# Tuning a nanobody against a RimJ/RimL acetyltransferase

The surface this nanobody covered was mostly strands and loops, with a small hydrophobic patch bordered by charged and polar side chains. It belongs to a RimJ/RimL family protein N-acetyltransferase from Jiangella.

Target sequence: MRDAGHTTLVTDRLLLRRPQPDDVEIIYDIYRDPRASEYNPSNLLRDRYGAESLYDSWDSHWRTEGFGYWTVLRHESDRPVGFCGLKYMWFHNDQVTNLFYGFDPTWWGRGLAAEAARAAVDWAAKHLPGVAVVARIRPDNTASQRVAVRAGLNRAEHLDGLGFDGLEWVYVTP

Starting nanobody: QVQLVESGGGLVQAEGSLRLSCLVSGDVKDLEVMGWYRQAPGKQREFVARIIGVRRGYYADSVRGRFTISKDNSKKTLYLQMGSLQPEDTAVYYCRLIDDEDYWGQGTQVTVSS

In silico complex, binder last:
Amino acid sequence: MRDAGHTTLVTDRLLLRRPQPDDVEIIYDIYRDPRASEYNPSNLLRDRYGAESLYDSWDSHWRTEGFGYWTVLRHESDRPVGFCGLKYMWFHNDQVTNLFYGFDPTWWGRGLAAEAARAAVDWAAKHLPGVAVVARIRPDNTASQRVAVRAGLNRAEHLDGLGFDGLEWVYVTP
Amino acid sequence: QVQLVESGGGLVQAEGSLRLSCLVSGDVKDLEVMGWYRQAPGKQREFVARIIGVRRGYYADSVRGRFTISKDNSKKTLYLQMGSLQPEDTAVYYCRLIDDEDYWGQGTQVTVSS
Repeated sequence: MRDAGHTTLVTDRLLLRRPQPDDVEIIYDIYRDPRASEYNPSNLLRDRYGAESLYDSWDSHWRTEGFGYWTVLRHESDRPVGFCGLKYMWFHNDQVTNLFYGFDPTWWGRGLAAEAARAAVDWAAKHLPGVAVVARIRPDNTASQRVAVRAGLNRAEHLDGLGFDGLEWVYVTP
Repeated sequence: QVQLVESGGGLVQAEGSLRLSCLVSGDVKDLEVMGWYRQAPGKQREFVARIIGVRRGYYADSVRGRFTISKDNSKKTLYLQMGSLQPEDTAVYYCRLIDDEDYWGQGTQVTVSS
């Protein structure tokens, strides 16, 4: 992995860049596909306005904090394969970052989410010292759990709780 | 104020070659991620090539084996060596720098005649 500076991350296969307005179409394409929302049905988008709202929220975090969710591309293409990144949140009275990853289902099974998530976690260790990275994952979503572990997070059972779509298992940086 | 200025375009016969240059001026934090894009009349802009650092070049399928991307950071210049040109390569070619902000050049016309 090469450190490409403050807002762009470069891995062996992936370029992670700040989201742009044109990425709204990819947000919509991913989250209107029921496969992408199987374990979090509340994420399913029914129209493009939902994708615009997500982009606006993501961009707002970038404007105020200087980091956020990245648009993920393969090096040989300009069509995004997914999104991955970090956003501040309050969690059990501490400020942490929430680790997010959501990829086009046609790209699953190739280790791309884990590669992107590892890059994001490594970025946080360097630039946000003392701030934990947290992933909250449905218990039956074993693929997402493997991504969190490969990104360097550990199971933290004592932090489990209810999310919008049901019980969430918590993974956190050591 | 960052500016990207392309040059080297022109008219060339099929099977010919051209070399495009893109000069970056102004204060940039780094030149790590740069690329070439193109847009033919009536078509959407498409990715052509990307370079990361000075050694890792990546290409769209349509140009792989025919085009070579390179960069000289000391001259702040990105290059695209285009060989075995075909009429389908006719387009305006744009230089791009991906940093905190997304910088684009104004484009240079490449026309390949049969």

All structures and outcomes here were predicted by computer, and none has been tested at the bench. Residues are numbered sequentially along each chain, without an antibody numbering scheme. Each variant was built on, and compared with, the best design so far, called the template.

## CDR2 at the target's His75 loop, and the edge of CDR3

Under the first replacement, isoleucine in place of the binder's Tyr58, predicted affinity moved sharply downward. This CDR2 tyrosine had rested against target His75 and Glu76, and with isoleucine the model could no longer place the nanobody reliably. A short, branched side chain probably could not cover that loop as a flat ring did.

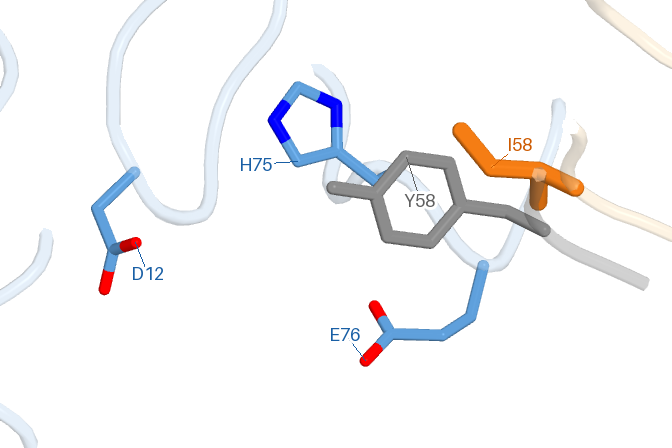
Isoleucine in place of Tyr58, with the old side chain gray, the new one orange, and target Asp12, His75 and Glu76 blue. The close-ups each come from a single predicted structure, whose polar contacts are dashed; the discussion ignores those that don't recur across predictions.

For leucine in place of Asp99 in CDR3, the model expected binding to rise, and this variant became the template. The aspartate had only grazed target Thr7, and the leucine made no consistent contact, so the contacts did not explain the gain. Removing a charge from an acidic stretch of CDR3 may have helped indirectly.

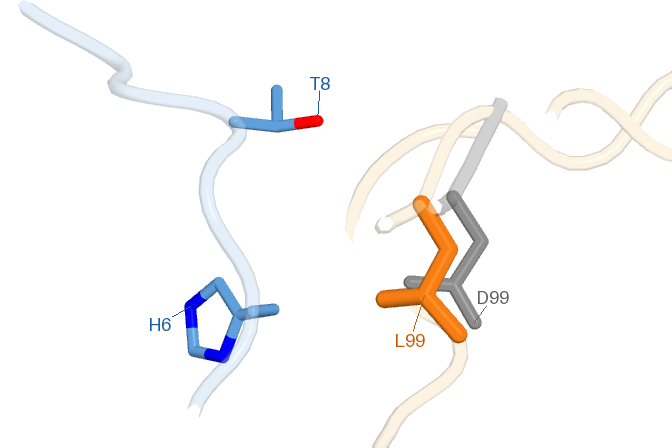
Leucine in place of Asp99, near target His6 and Thr8.

In the variant with histidine in place of the binder's Tyr58, the predicted interaction was weakened. Histidine still lay against target His75 but gave up the contact with Glu76. Its ring may have preserved some of the packing that isoleucine could not, while being too small or too polar to match tyrosine.

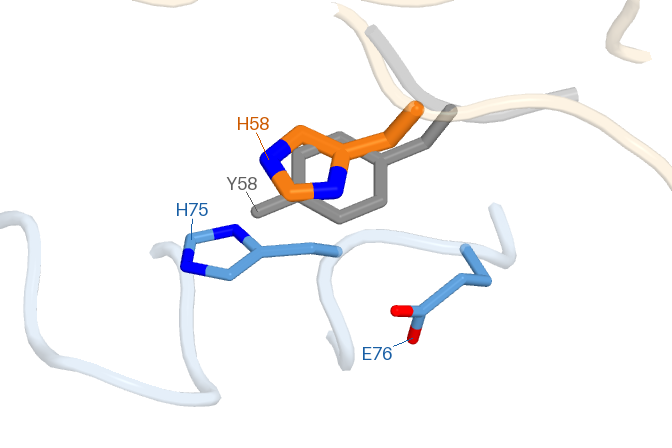
Histidine in place of Tyr58, beside target His75 and Glu76.

The next variant put serine in place of Arg56, valine in place of Tyr58, phenylalanine in place of Tyr59 and isoleucine in place of Leu99. Its computed affinity stood far below the template's, and no dependable binding geometry emerged. Binder Arg56 had hydrogen-bonded to target His75 and the Thr11 backbone, while Tyr58 had covered His75 and Glu76. Binder Tyr59 and Leu99 had made little or no contact, so the replacements at 56 and 58 were the likelier causes, though neither was isolated.

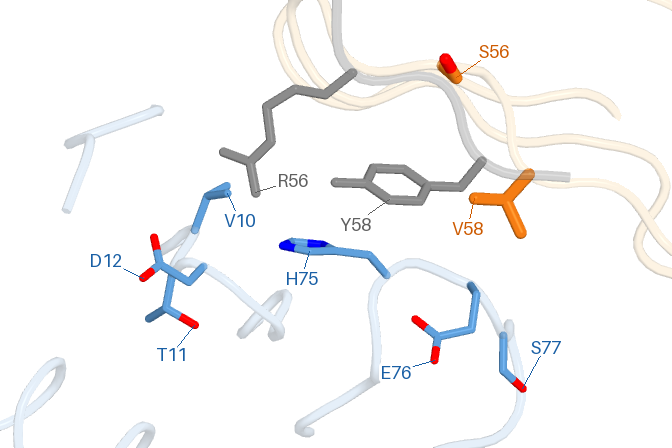
Valine in place of Tyr58 and serine in place of Arg56, with target Thr11, Asp12, His75 and Glu76.

## CDR3 near the target's Thr7 and Gln20

With glutamine in place of Asp100 and serine in place of Asp102, the binder's predicted affinity moved upward, and both replacements entered the template. Asp100 had only brushed target Gly5, Thr7 and Arg18, whereas Gln100 settled against Thr7 and Arg18 and made a backbone hydrogen bond with Thr7. Ser102 gave up the aspartate's hydrogen bond to target Gln20, and binder Asp30 lost its bond to target His6. The longer, neutral glutamine plausibly outweighed those losses, but the credit could not be divided between the replacements.

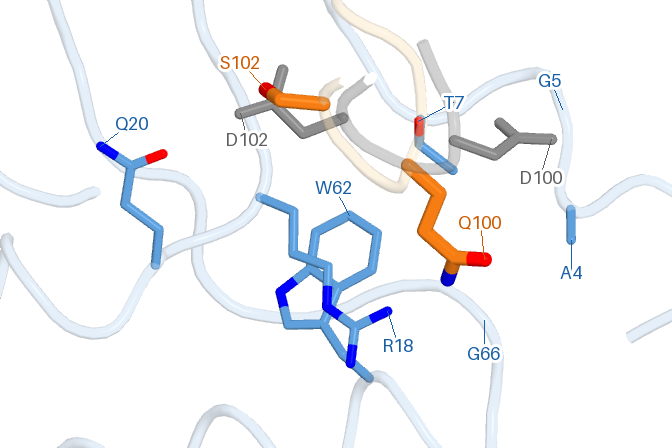
Glutamine in place of Asp100 and serine in place of Asp102, with target Thr7, Arg18, Gln20 and Trp62.

## Around the target's Val10, Leu15 and Asp78

For threonine in place of Ile52 in CDR2, binding was expected to fall. Isoleucine had spanned target Val10 and His75, but threonine reached only Val10. Nearby, binder Arg56 lost its hydrogen bonds to target His75 and the Thr11 backbone. The larger, nonpolar side chain apparently both filled this space and helped hold the surrounding loop in position.

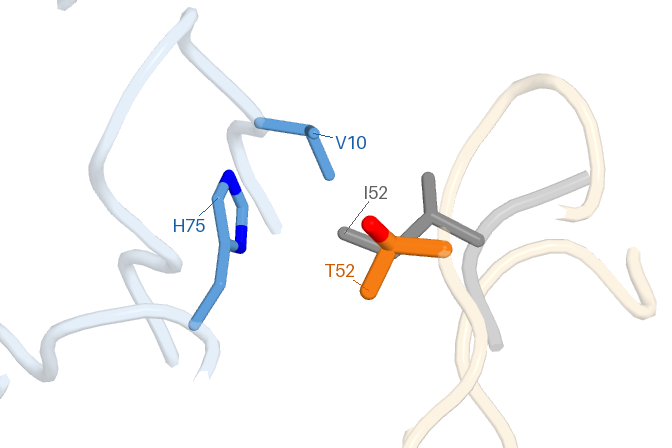
Threonine in place of Ile52, beside target Val10 and His75.

In the variant with glutamate in place of Asp30, isoleucine in place of Tyr58, glycine in place of Arg96 and aspartate in place of Ser102, the modelled interaction was greatly weakened. The nanobody's position on the target became uncertain. Glycine could supply neither Arg96's salt bridge to target Asp78 nor its hydrogen bond to Gln20. However, isoleucine at 58 had already been very damaging alone, so this variant could not reveal how much the arginine mattered.

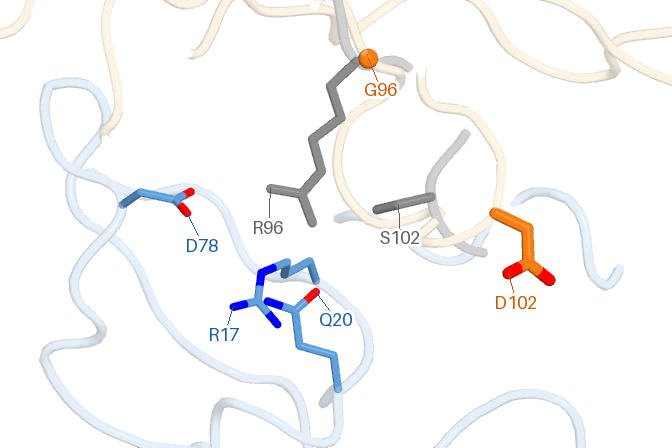
Aspartate in place of Ser102 and glycine in place of Arg96, overlaid on the template's pose with target Arg17, Gln20 and Asp78.

With alanine in place of Val33 in CDR1, predicted affinity stood far below that of the template. Both side chains touched target Leu15, so the contact pattern alone did not account for such a large drop. Alanine presumably buried less of the leucine and left the hydrophobic patch loosely filled.

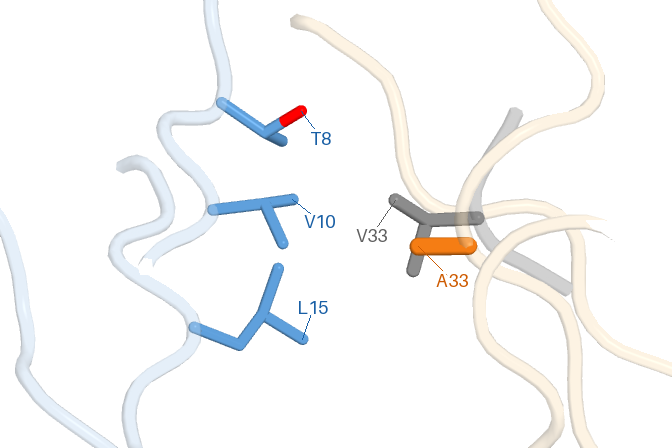
Alanine in place of Val33, with target Thr8, Val10 and Leu15.

Under a combination of leucine in place of Asp30, leucine in place of Val33, glycine in place of Arg50 and phenylalanine in place of Tyr59, computed affinity moved steeply downward. The model found no convincing way to seat this variant. Binder Arg50 had lain against target Leu15, hydrogen-bonded to the backbone of Arg74, His75 and Ser77, and formed a salt bridge with Asp78. Arginine suits such a spot because it has a nonpolar stem and a charged tip rich in hydrogen-bond donors. Its removal was the obvious suspect, although a bulkier residue at 33 might also have crowded Leu15.

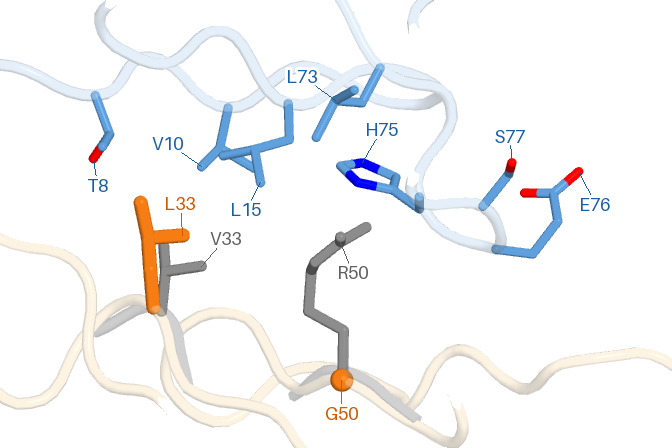
Glycine in place of Arg50 and leucine in place of Val33, overlaid on the template's pose with target Val10, Leu15, His75 and Ser77.

For valine in place of Ile98 in CDR3, the model expected binding to fall. Isoleucine had made glancing contacts with target Thr8, Leu15 and Arg17, whereas valine leaned more clearly on Arg17 alone. Light coverage across the patch may have been worth more than that narrower contact.

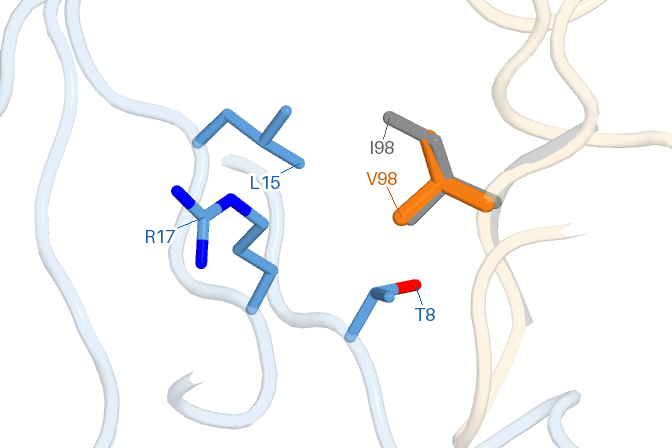
Valine in place of Ile98, with target Thr8, Leu15 and Arg17.

In the variant with histidine in place of Arg50 and glutamate in place of Gln100, the predicted interaction was severely weakened, and no reliable complex emerged. Histidine is shorter than arginine and mostly neutral, making it an unlikely substitute in the salt bridge to target Asp78 or the bonds to the adjacent backbone. Glutamate also restored a negative charge where glutamine had met target Thr7 and Arg18. Both variants lacking Arg50 thus fared badly, though each carried other changes.

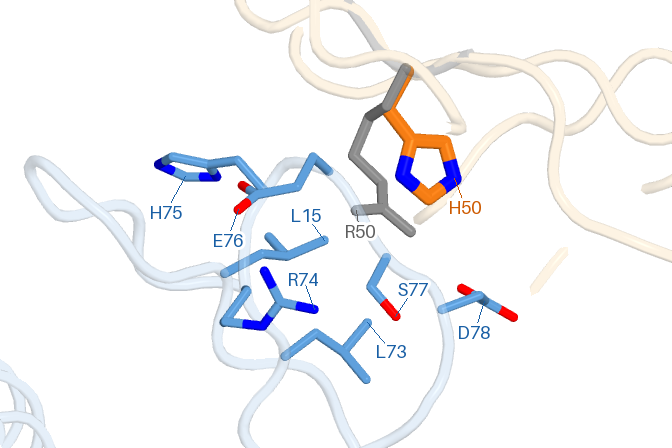
Histidine in place of Arg50, overlaid on the template's pose with target Leu15, Arg74, His75, Ser77 and Asp78.

With threonine in place of Val33 and lysine in place of Glu101, computed affinity stood below the template's. Threonine kept the contact with target Leu15, lysine lost the glutamate's faint contact with target Arg18, and binder Leu99 gained a backbone hydrogen bond to target Thr7. Threonine has roughly valine's shape, but its hydroxyl may have been unwelcome against a leucine. A positive charge near Arg18 could also have contributed.

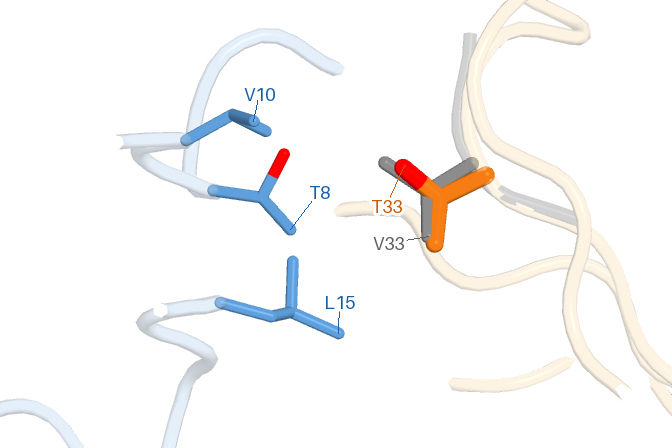
Threonine in place of Val33, with target Thr8, Val10 and Leu15.

## CDR2 and the rim of the interface

The next variant carried proline in place of Lys29, aspartate in place of Arg55, phenylalanine in place of Tyr58 and leucine in place of Glu101. Its predicted affinity moved upward, and it became the template. Binder positions 29 and 55 had no lasting target contact before or after, and position 101 still only skimmed target Arg18. Phe58 lay against target His75 without the tyrosine's contact to Glu76.

These contacts did not explain the gain, and no single replacement could claim it. They did suggest that position 58 could do without both the hydroxyl and the Glu76 contact, so histidine's earlier shortfall more likely reflected its size or polarity.

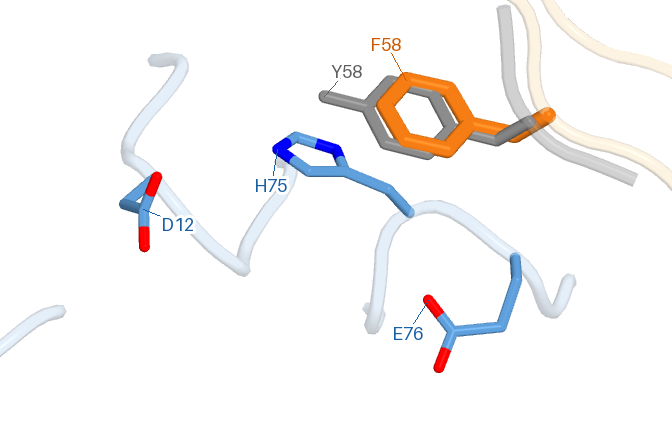
Phenylalanine in place of Tyr58, with target Asp12, His75 and Glu76.

For alanine in place of the binder's Ile52, binding was expected to fall a long way. Alanine scarcely reached target Val10 and lost His75 altogether. The hydrogen bonds from binder Arg56 to target His75 and from binder Gln100 to target Arg18 also disappeared. A new salt bridge from Arg56 to target Asp12 and a backbone bond from Leu99 to target Thr8 did not compensate. As with threonine, the likely problem was too little nonpolar bulk between Val10 and His75.

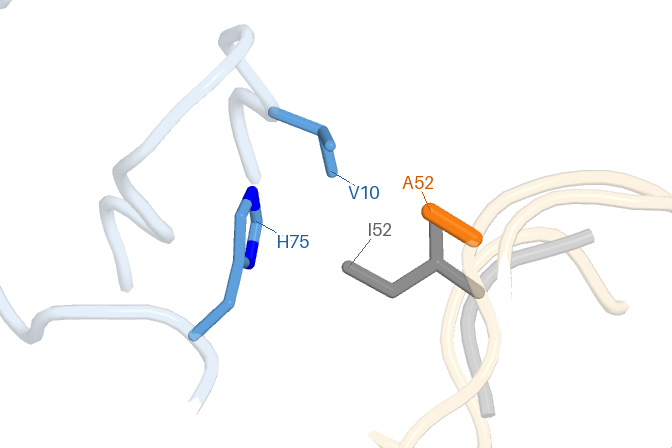
Alanine in place of Ile52, beside target Val10 and His75.

In the variant with glutamate in place of Val54 in CDR2, the predicted interaction was roughly preserved, and the template kept its valine. Neither side chain engaged the target consistently, which probably explained the tolerance. Elsewhere, binder Asp30 gained packing and a hydrogen bond with target His6, while Arg56 lost its bond to target His75.

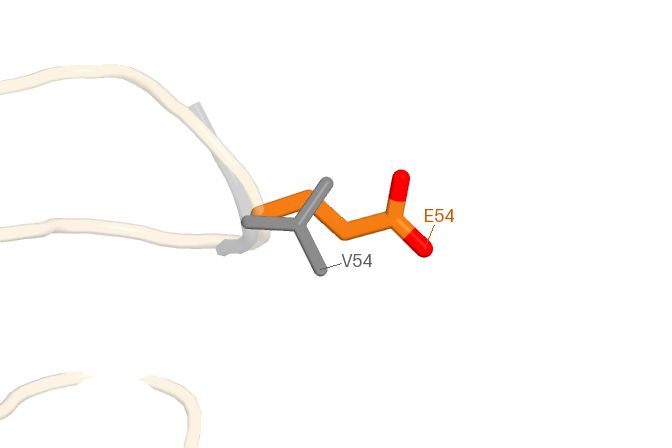
Glutamate in place of Val54, with no target residue near enough to be drawn.

## The base of CDR3

With tyrosine in place of the binder's Arg96, predicted affinity stood far below the template's, and the model no longer settled on a trustworthy placement. Arginine had formed a salt bridge with target Asp78 and a hydrogen bond with Gln20, despite sitting near the positive charge of target Arg17. Those interactions seemed to outweigh any repulsion. A neutral, rigid ring could not replace the salt bridge and may also have fitted poorly.

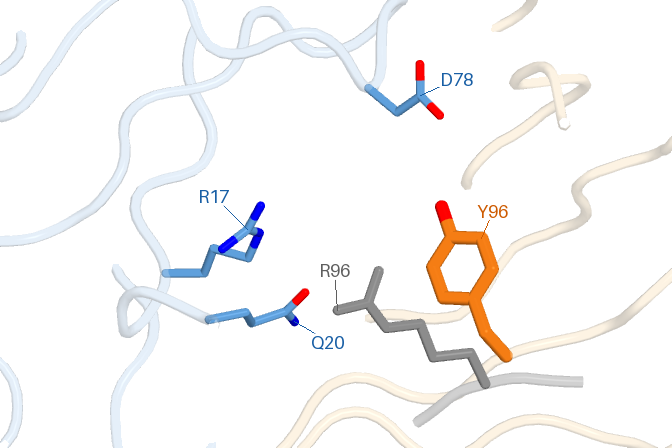
Tyrosine in place of Arg96, with target Arg17, Gln20 and Asp78.

## The interface as a whole

The best design carried Pro29, Asp55, Phe58, Leu99, Gln100, Leu101 and Ser102, and was predicted to bind far better than the starting nanobody.

Final sequence: QVQLVESGGGLVQAEGSLRLSCLVSGDVPDLEVMGWYRQAPGKQREFVARIIGVDRGFYADSVRGRFTISKDNSKKTLYLQMGSLQPEDTAVYYCRLILQLSYWGQGTQVTVSS

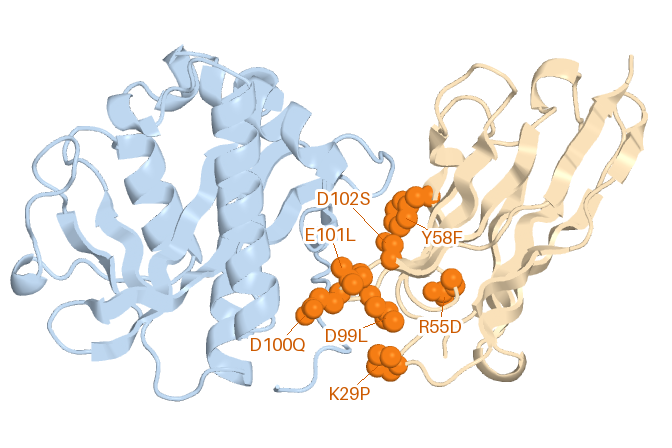
The final complex, with the target pale blue, the binder pale orange and the side chains that differ from the start as orange spheres.

The predictions favored a binder that met target Asp78 with arginines at 96 and 50, although only Arg96 was tested alone. Framework Tyr37 and Phe47 contacted the same target loop but were never varied. Over the target's Val10 and Leu15 patch and neighboring Arg17, they favored branched hydrophobic side chains: Val33, Ile52 and Ile98. Against target His75, they favored phenylalanine or tyrosine at 58, with Arg56 hydrogen-bonding alongside. They also favored a less acidic CDR3, whose Gln100 ended up against target Thr7, Arg18 and Trp62, hydrogen-bonding to Arg18 and the Gly66 backbone.

By these predictions, the changes to avoid were removing the arginines facing Asp78, shrinking the side chains at 33, 52 or 98, making 33 or 52 polar, and giving up the six-membered ring at 58. Peripheral positions such as 29, 54, 55 and 99 left more room for change.